# A helical minibinder on Mucin-6

The surface of human Mucin-6 (MUC6) covered by this 98-residue minibinder consisted of strands bearing aromatic and charged side chains, bordered by loops. All structures here were computed, and every statement about binding rests on prediction rather than measurement.

Target sequence: GHCSLEGGSFVTTFDARPYRFHGTCTYILLQSPQLPEDGALMAVYDKSGVSHSETSLVAVVYLSRQDKIVISQDEVVTNNGEAKWLPYKTRNITVFRQTSTHLQMATSFGLELVVQLRPIFQAYVTVGPQFRGQTRGLCGNFNGDTTDDFTTSMGIAEGTASLFVDSWRAGNCPAALERETDPCS

Starting binder: GSAEEIRKLVEDAKKHLEEARRLFEEAKRLAEEGNLEEAERLLLESILELLEAIFLLREAARLAGDERLTEELERLAEELRKLIIEVYRLYVEIEREE

Predicted complex (target, then binder):
Amino acid sequence: GHCSLEGGSFVTTFDARPYRFHGTCTYILLQSPQLPEDGALMAVYDKSGVSHSETSLVAVVYLSRQDKIVISQDEVVTNNGEAKWLPYKTRNITVFRQTSTHLQMATSFGLELVVQLRPIFQAYVTVGPQFRGQTRGLCGNFNGDTTDDFTTSMGIAEGTASLFVDSWRAGNCPAALERETDPCS
Amino acid sequence: GSAEEIRKLVEDAKKHLEEARRLFEEAKRLAEEGNLEEAERLLLESILELLEAIFLLREAARLAGDERLTEELERLAEELRKLIIEVYRLYVEIEREE
């Protein structure tokens, strides 16, 4: 299964459903019982400096009981707040520079993350077949059916990307304040 | 309804592709002239235009009710991904010269 986060705030789910959203929050990208230690993959979006998008991806975070690995657009990799030289290894995870423009996080549990650092910060998530039907978040549910990929954190299938994406926020976000100050949004 | 919606998506994708090509050619010209910073900026804009075109083609493919049309639209989107790789390569090449 492949999920992508590309420039312009474009997302493609594990079931190949494309969508776009504009938000400035941390979002749950992937949760699954196949990830050890209550693992989750998260995406951080912030306001964009480019003319074609209001928001863009600025970091990808892998979080479990043991690790909080952050790969940010400034090319710094941290684990639990400590900067790491690459290649970096834990028992089940290796983070390394794949090319001059790409970093890779490889795992023993069927998750692979490739981060393109330049020219635009983008992320590509690959999961093994054991994840089929067992994923939640912005990458969808990986069940072969695009009609329910917009399933919210409460289990409701939505027809619009915005309600779906908002339900997967993983922290406080200024989106409500921005709506209050912009009468046209 | 769907046929008209698909036609509009494809038309819009073509406009973004045309702009992306224009930006790519101008960036190549600027790079040959030694204006590397402006060339890089145009390459980034070209990449974003290509991503927009790819998104529109994939949305059209999702709405297509015909297997042949769906396959054709996805093939076009894949061709645009090949072009975006060419743009990436030039960007990296210019960045190394800086």

The binder's second helix laid Leu51 and Phe55 against target Phe10, and Leu44 and Ile47 against the target's Pro119–Ile120 loop. Its third helix met that loop through Tyr88 and Tyr91. Each trial made replacements in the template, the best binder up to that point.

## The central helix and its charged borders

The first trial changed glutamate 45 to threonine, leucine 48 to histidine, arginine 58 to threonine and glutamate 95 to tyrosine. Predicted binding was far weaker, and no reliable pose emerged. Binder Leu48 had nestled among target loops, Arg58 had hydrogen-bonded to target Thr12, and Glu95 had formed a salt bridge with target Arg118. Any of these losses could have mattered.

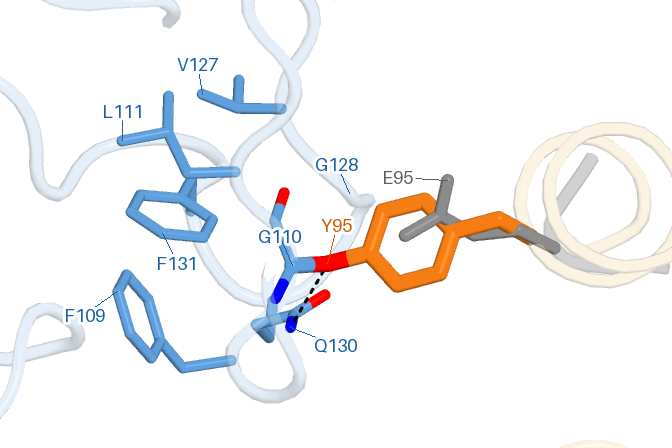
Glutamate 95 (gray) to tyrosine (orange), with the old binder laid onto the new pose and target residues including Phe109, Leu111 and Phe131 in blue. Throughout, dashed lines are the polar contacts of just the one model drawn; some don't hold up in repeat predictions, and the text doesn't count them.

Changing glutamate 52 to histidine, arginine 62 to serine, tyrosine 88 to asparagine and tyrosine 91 to leucine was predicted to impair binding severely. The pose shifted, and binder His52 made hydrogen bonds to target Arg20 and Arg179 in place of the salt bridge to Arg20. Losing that charge pair, or the aromatic rings against target Pro119, may have been costly.

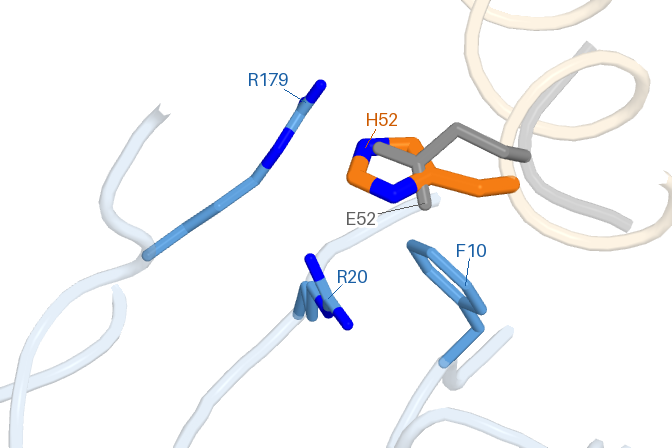
Glutamate 52 to histidine, beside target Phe10, Arg20 and Arg179.

Next came leucine 44 to threonine, leucine 51 to isoleucine, arginine 81 to leucine and tyrosine 88 to glutamate. Predicted affinity rose, and this design became the template. Binder Glu88 hydrogen-bonded to target Gln116, whereas tyrosine had bonded to Gln122. Binder positions 51 and 81 both let go of target Glu6, sacrificing a salt bridge, so the contacts did not readily explain the gain.

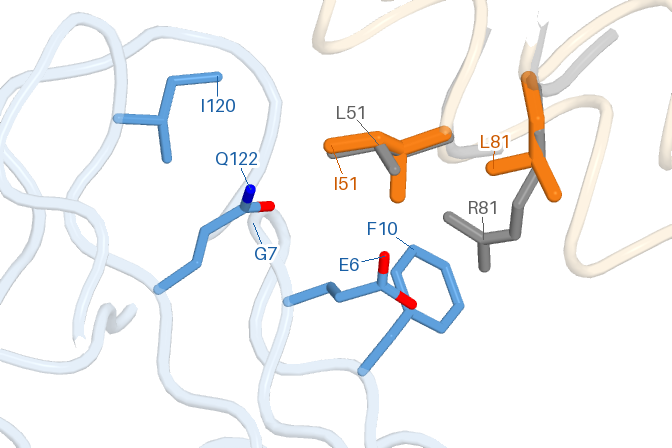
Leucine 51 to isoleucine and arginine 81 to leucine, with target Glu6, Gly7 and Phe10.

With glutamate 45 to asparagine, glutamate 49 to methionine and glutamate 52 to tyrosine, predicted affinity fell steeply. The binder adopted a different pose, its Tyr52 lying against target Leu63, Arg65 and Lys68. Binder Glu49 had hydrogen-bonded to target His52, and Glu52 had paired with target Arg20, suggesting that these acids helped to position the helix.

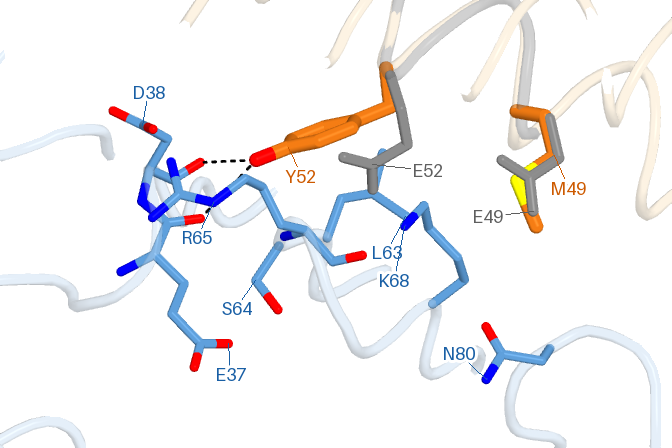
Glutamate 52 to tyrosine and glutamate 49 to methionine near target Leu63, Arg65 and Lys68, with the old binder laid onto the new pose.

## Along the Pro119–Ile120 loop

Threonine 44 to tryptophan, glutamate 45 to leucine and glutamate 88 to leucine were together predicted to diminish binding greatly. The binder could no longer be placed with confidence. Tryptophan may have been too bulky beside target Ile120, and leucine could not supply the hydrogen bond from binder position 88 to target Gln116.

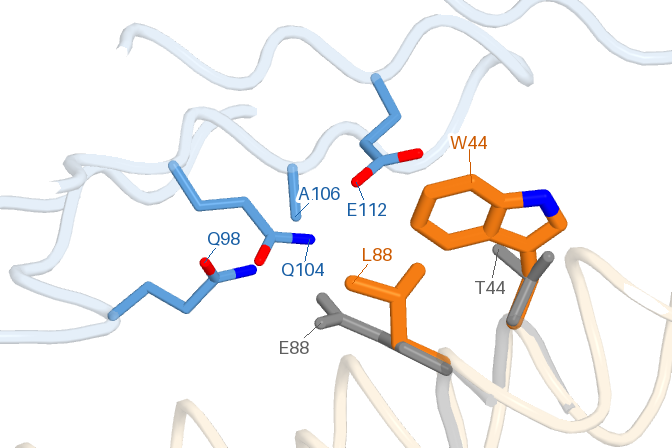
Glutamate 88 to leucine and threonine 44 to tryptophan near target Gln98, Gln104 and Glu112, with the old binder laid onto the new pose.

The next trial combined histidine 16 to glutamate, threonine 44 to isoleucine, isoleucine 51 to leucine and leucine 56 to glutamate. Predicted binding was slightly stronger, and all four were carried forward. Binder Leu51 regained target Glu6, Ile44 offered a nonpolar partner to target Ile120, and Glu45 settled against target His52. Binder positions 16 and 56 made no lasting contact.

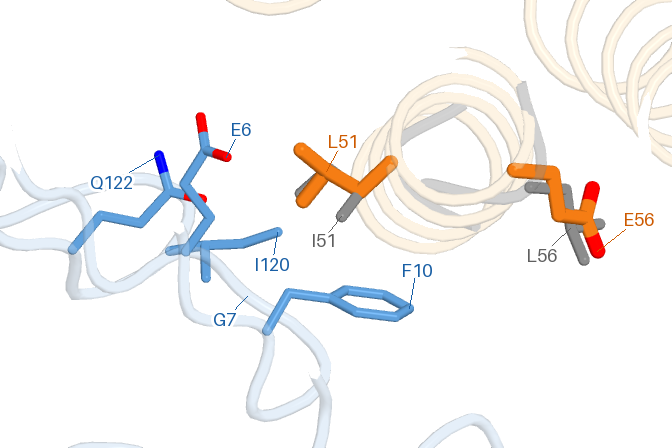
Isoleucine 51 to leucine and leucine 56 to glutamate, with target Glu6, Gly7 and Phe10.

Glutamate 40 to leucine, isoleucine 44 to threonine and serine 46 to alanine slightly reduced predicted binding. Of these binder positions only 44 engaged the target, and it still rested on Ile120. The smaller, more polar threonine may have covered that side chain less well.

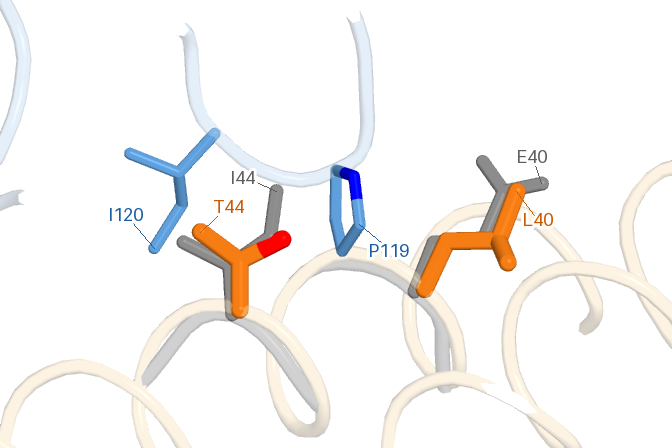
Isoleucine 44 to threonine and glutamate 40 to leucine, with target Pro119 and Ile120.

When isoleucine 44 to threonine was paired with leucine 81 to tryptophan, predicted binding was weaker. Binder Trp81 reached target Glu6 while Leu51 lost it, and binder Glu45 left target His52. The large ring may simply have displaced an existing contact.

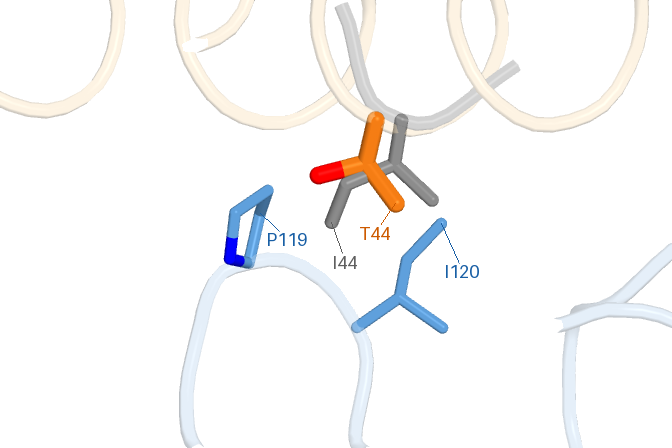
Isoleucine 44 to threonine, beside target Pro119 and Ile120.

Isoleucine 44 to threonine was then combined with leucine 51 to methionine, and predicted affinity fell. Binder Met51 kept target Glu6 but gave up Gly7 and Phe10, and binder Glu45 again left target His52. A flexible chain perhaps filled this site less well than branched leucine.

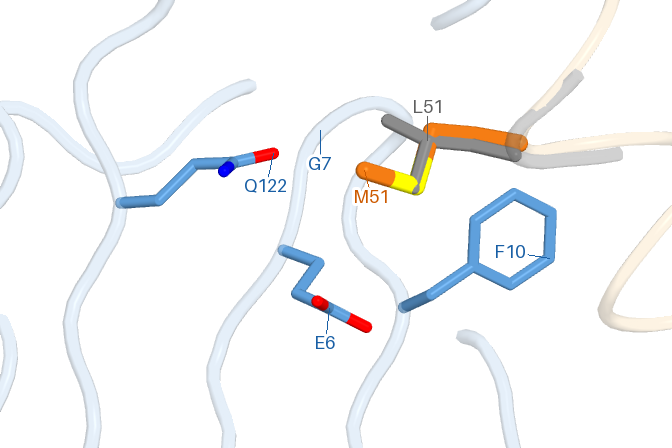
Leucine 51 to methionine, with target Glu6, Gly7, Phe10 and Gln122.

Glutamate 40 to alanine, isoleucine 44 to threonine and threonine 70 to leucine were predicted to impair binding. The contacts were unchanged and offered no explanation. Binder Thr44 was common to these four setbacks, but it was never tested alone and had earlier been part of an improvement.

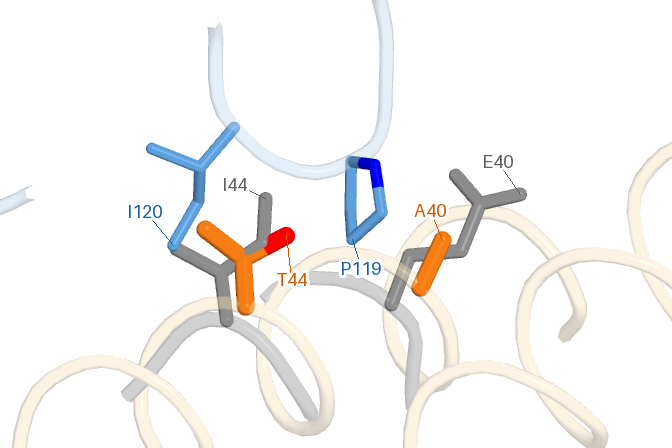
Isoleucine 44 to threonine and glutamate 40 to alanine, with target Pro119 and Ile120.

## Around Gly7 and the neighbouring strands

The following trial changed isoleucine 44 to threonine, leucine 51 to tryptophan and glutamate 88 to methionine. Predicted binding improved, giving a new template. Binder Trp51 retained target Glu6, Gly7 and Phe10 and also hydrogen-bonded to Gln122, a role suited to indole, which combines a broad face with an NH donor. Binder Thr44 and Met88 lay against target Pro119, although the bond to target Gln116 and some loop contacts were lost.

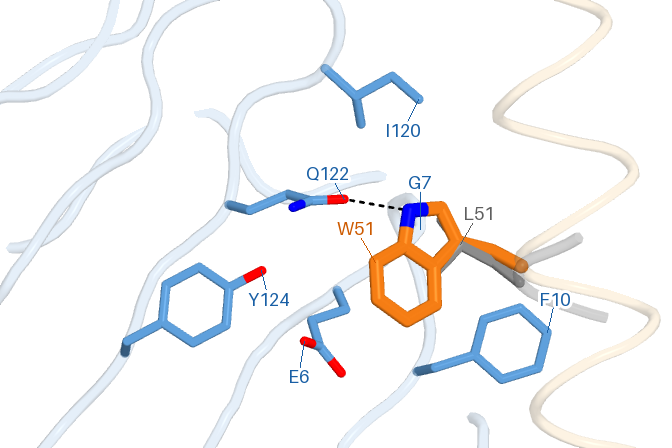
Leucine 51 to tryptophan, among target Glu6, Gly7, Phe10 and Gln122.

Glutamate 5 to aspartate with leucine 48 to tyrosine left predicted binding essentially unchanged, and the template stood. Binder Tyr48 reached target Gly7, Val50 and His52 as well as Ile120, while Asp5 stayed out of the interface. Binder Met88 gained target Gln116, and Tyr91 lost target Arg118. Broader contact thus brought no evident benefit.

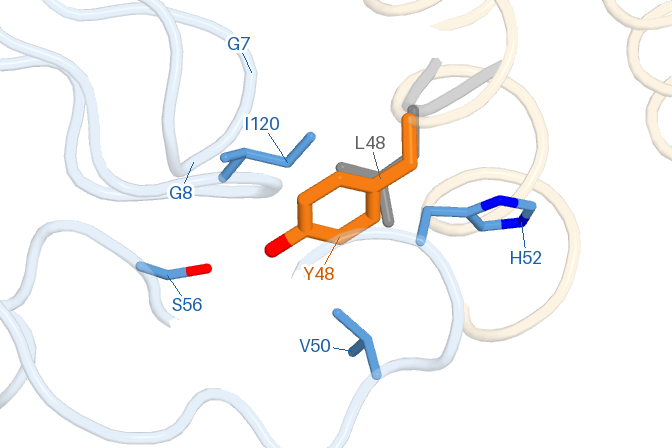
Leucine 48 to tyrosine, among target Gly7, Val50, His52 and Ile120.

A single replacement, tryptophan 51 to leucine, was predicted to diminish binding. Packing and hydrogen bonding with target Gln122 disappeared, and renewed contacts with target His52 and Ile120 did not compensate. This isolated the advantage of tryptophan, which probably lay in its reach to Gln122.

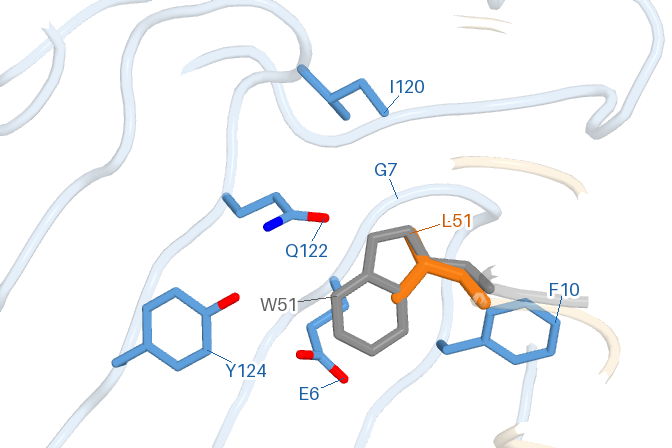
Tryptophan 51 to leucine, with target Glu6, Phe10, Gln122 and Tyr124.

Leucine 48 to tyrosine with glutamate 59 to leucine was predicted to boost binding, and both entered the template. Binder Tyr48 again spanned the target loops, while Leu59 only grazed target Pro18. Binder Phe55 gained target Tyr19 and Arg20, and Arg62 hydrogen-bonded to target Thr146. Since the earlier Tyr48 trial had been neutral, Leu59 probably contributed, alone or with the tyrosine, perhaps by helping the helix settle.

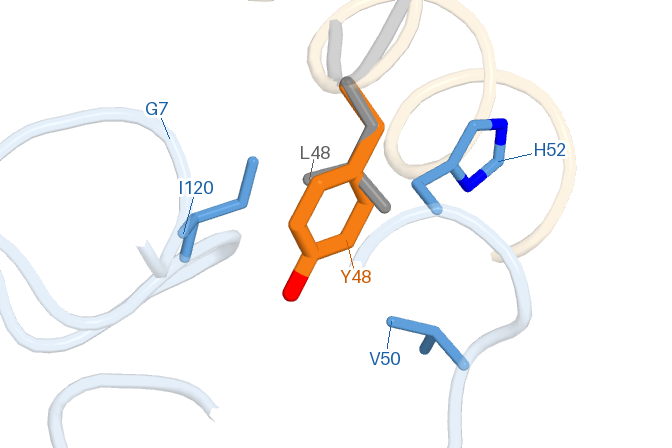
Leucine 48 to tyrosine, beside target Gly7, Val50, His52 and Ile120.

## The rims at Arg17 and Pro119

After glutamate 56 to alanine and arginine 62 to tyrosine, predicted affinity held about level, and neither was retained. Binder Tyr62 removed a positive charge near target Arg17 and hydrogen-bonded to that residue. Losing the bond to target Thr146, and the contact of binder Tyr48 with target Gly7, may have offset this relief.

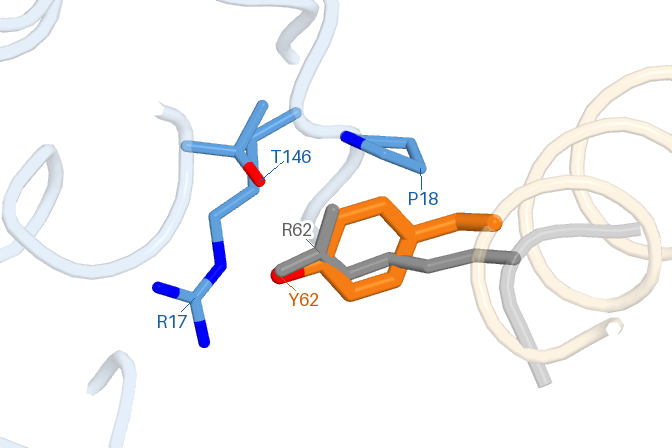
Arginine 62 to tyrosine, with target Arg17, Pro18 and Thr146.

Isoleucine 47 to leucine made no appreciable difference to predicted binding and was not adopted. The side chain moved from target Ile120 to Pro119, apparently trading one nonpolar contact for a similar one.

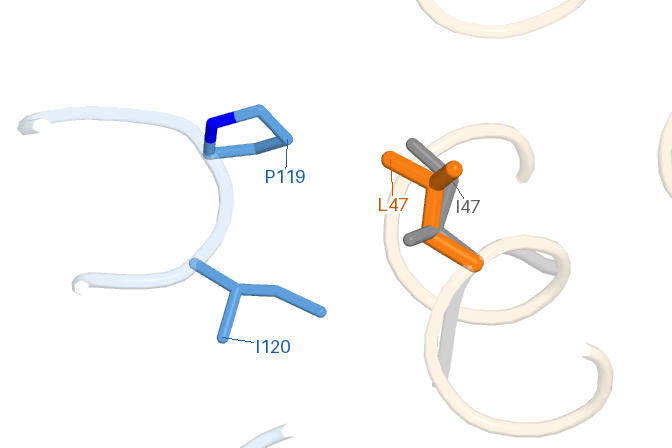
Isoleucine 47 to leucine, beside target Pro119 and Ile120.

With methionine 88 to glutamate and valine 92 to glutamine, predicted binding was about the same, and the template was kept. Binder Glu88 restored the hydrogen bond to target Gln116, while Gln92 only brushed target Thr101. Binder Thr44 and Tyr91 lost target Pro119 and Arg118 respectively, possibly cancelling any benefit.

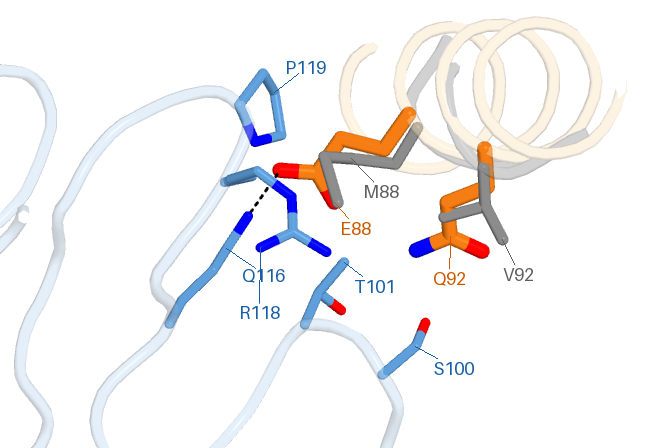
Methionine 88 to glutamate and valine 92 to glutamine, with target Thr101, Gln116 and Pro119.

## The whole interface

The best design came from the trial that paired Tyr48 with Leu59. Its predicted binding was far stronger than that of the starting binder, and its interface was modelled with confidence.

Final binder: GSAEEIRKLVEDAKKELEEARRLFEEAKRLAEEGNLEEAERLLTESIYELWEAIFELRLAARLAGDERLTEELERLAEELLKLIIEVMRLYVEIEREE

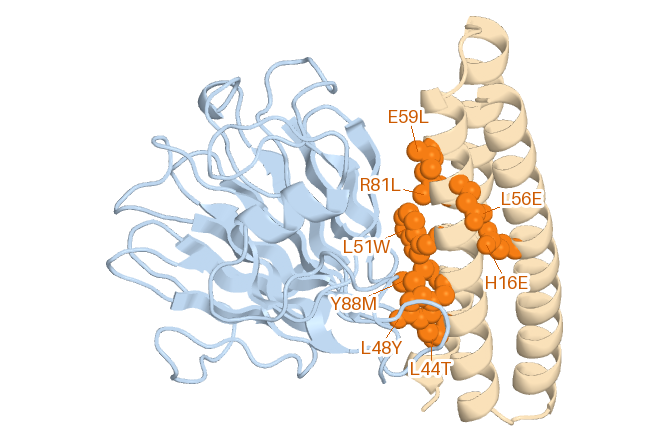
The final complex, with the target pale blue, the binder pale orange and side chains that differ from the start as orange spheres.

The predictions favored an aromatic centre on the binder's second helix. Best supported was tryptophan at 51, covering target Gly7 and Phe10 while hydrogen-bonding to Gln122. It was flanked by Phe55 on the target strands and Tyr48 among the loops, the latter favored in company with Leu59. Binder Ile47, Met88 and Tyr91 supplied nonpolar surface to target Pro119 and Ile120, with leucine tolerated at binder position 47 and glutamate at 88. Modest side chains sufficed at 44.

Around this centre the favored design had complementary charges: binder Glu52 for target Arg20, binder Arg58 for target Glu6 and binder Glu95 for target Arg118. Every trial that removed one of these binder charges fared far worse, although always alongside other replacements. The predictions argued against removing them, against shrinking Trp51 to leucine, and against combining a bulky residue at 44 with leucines at 45 and 88.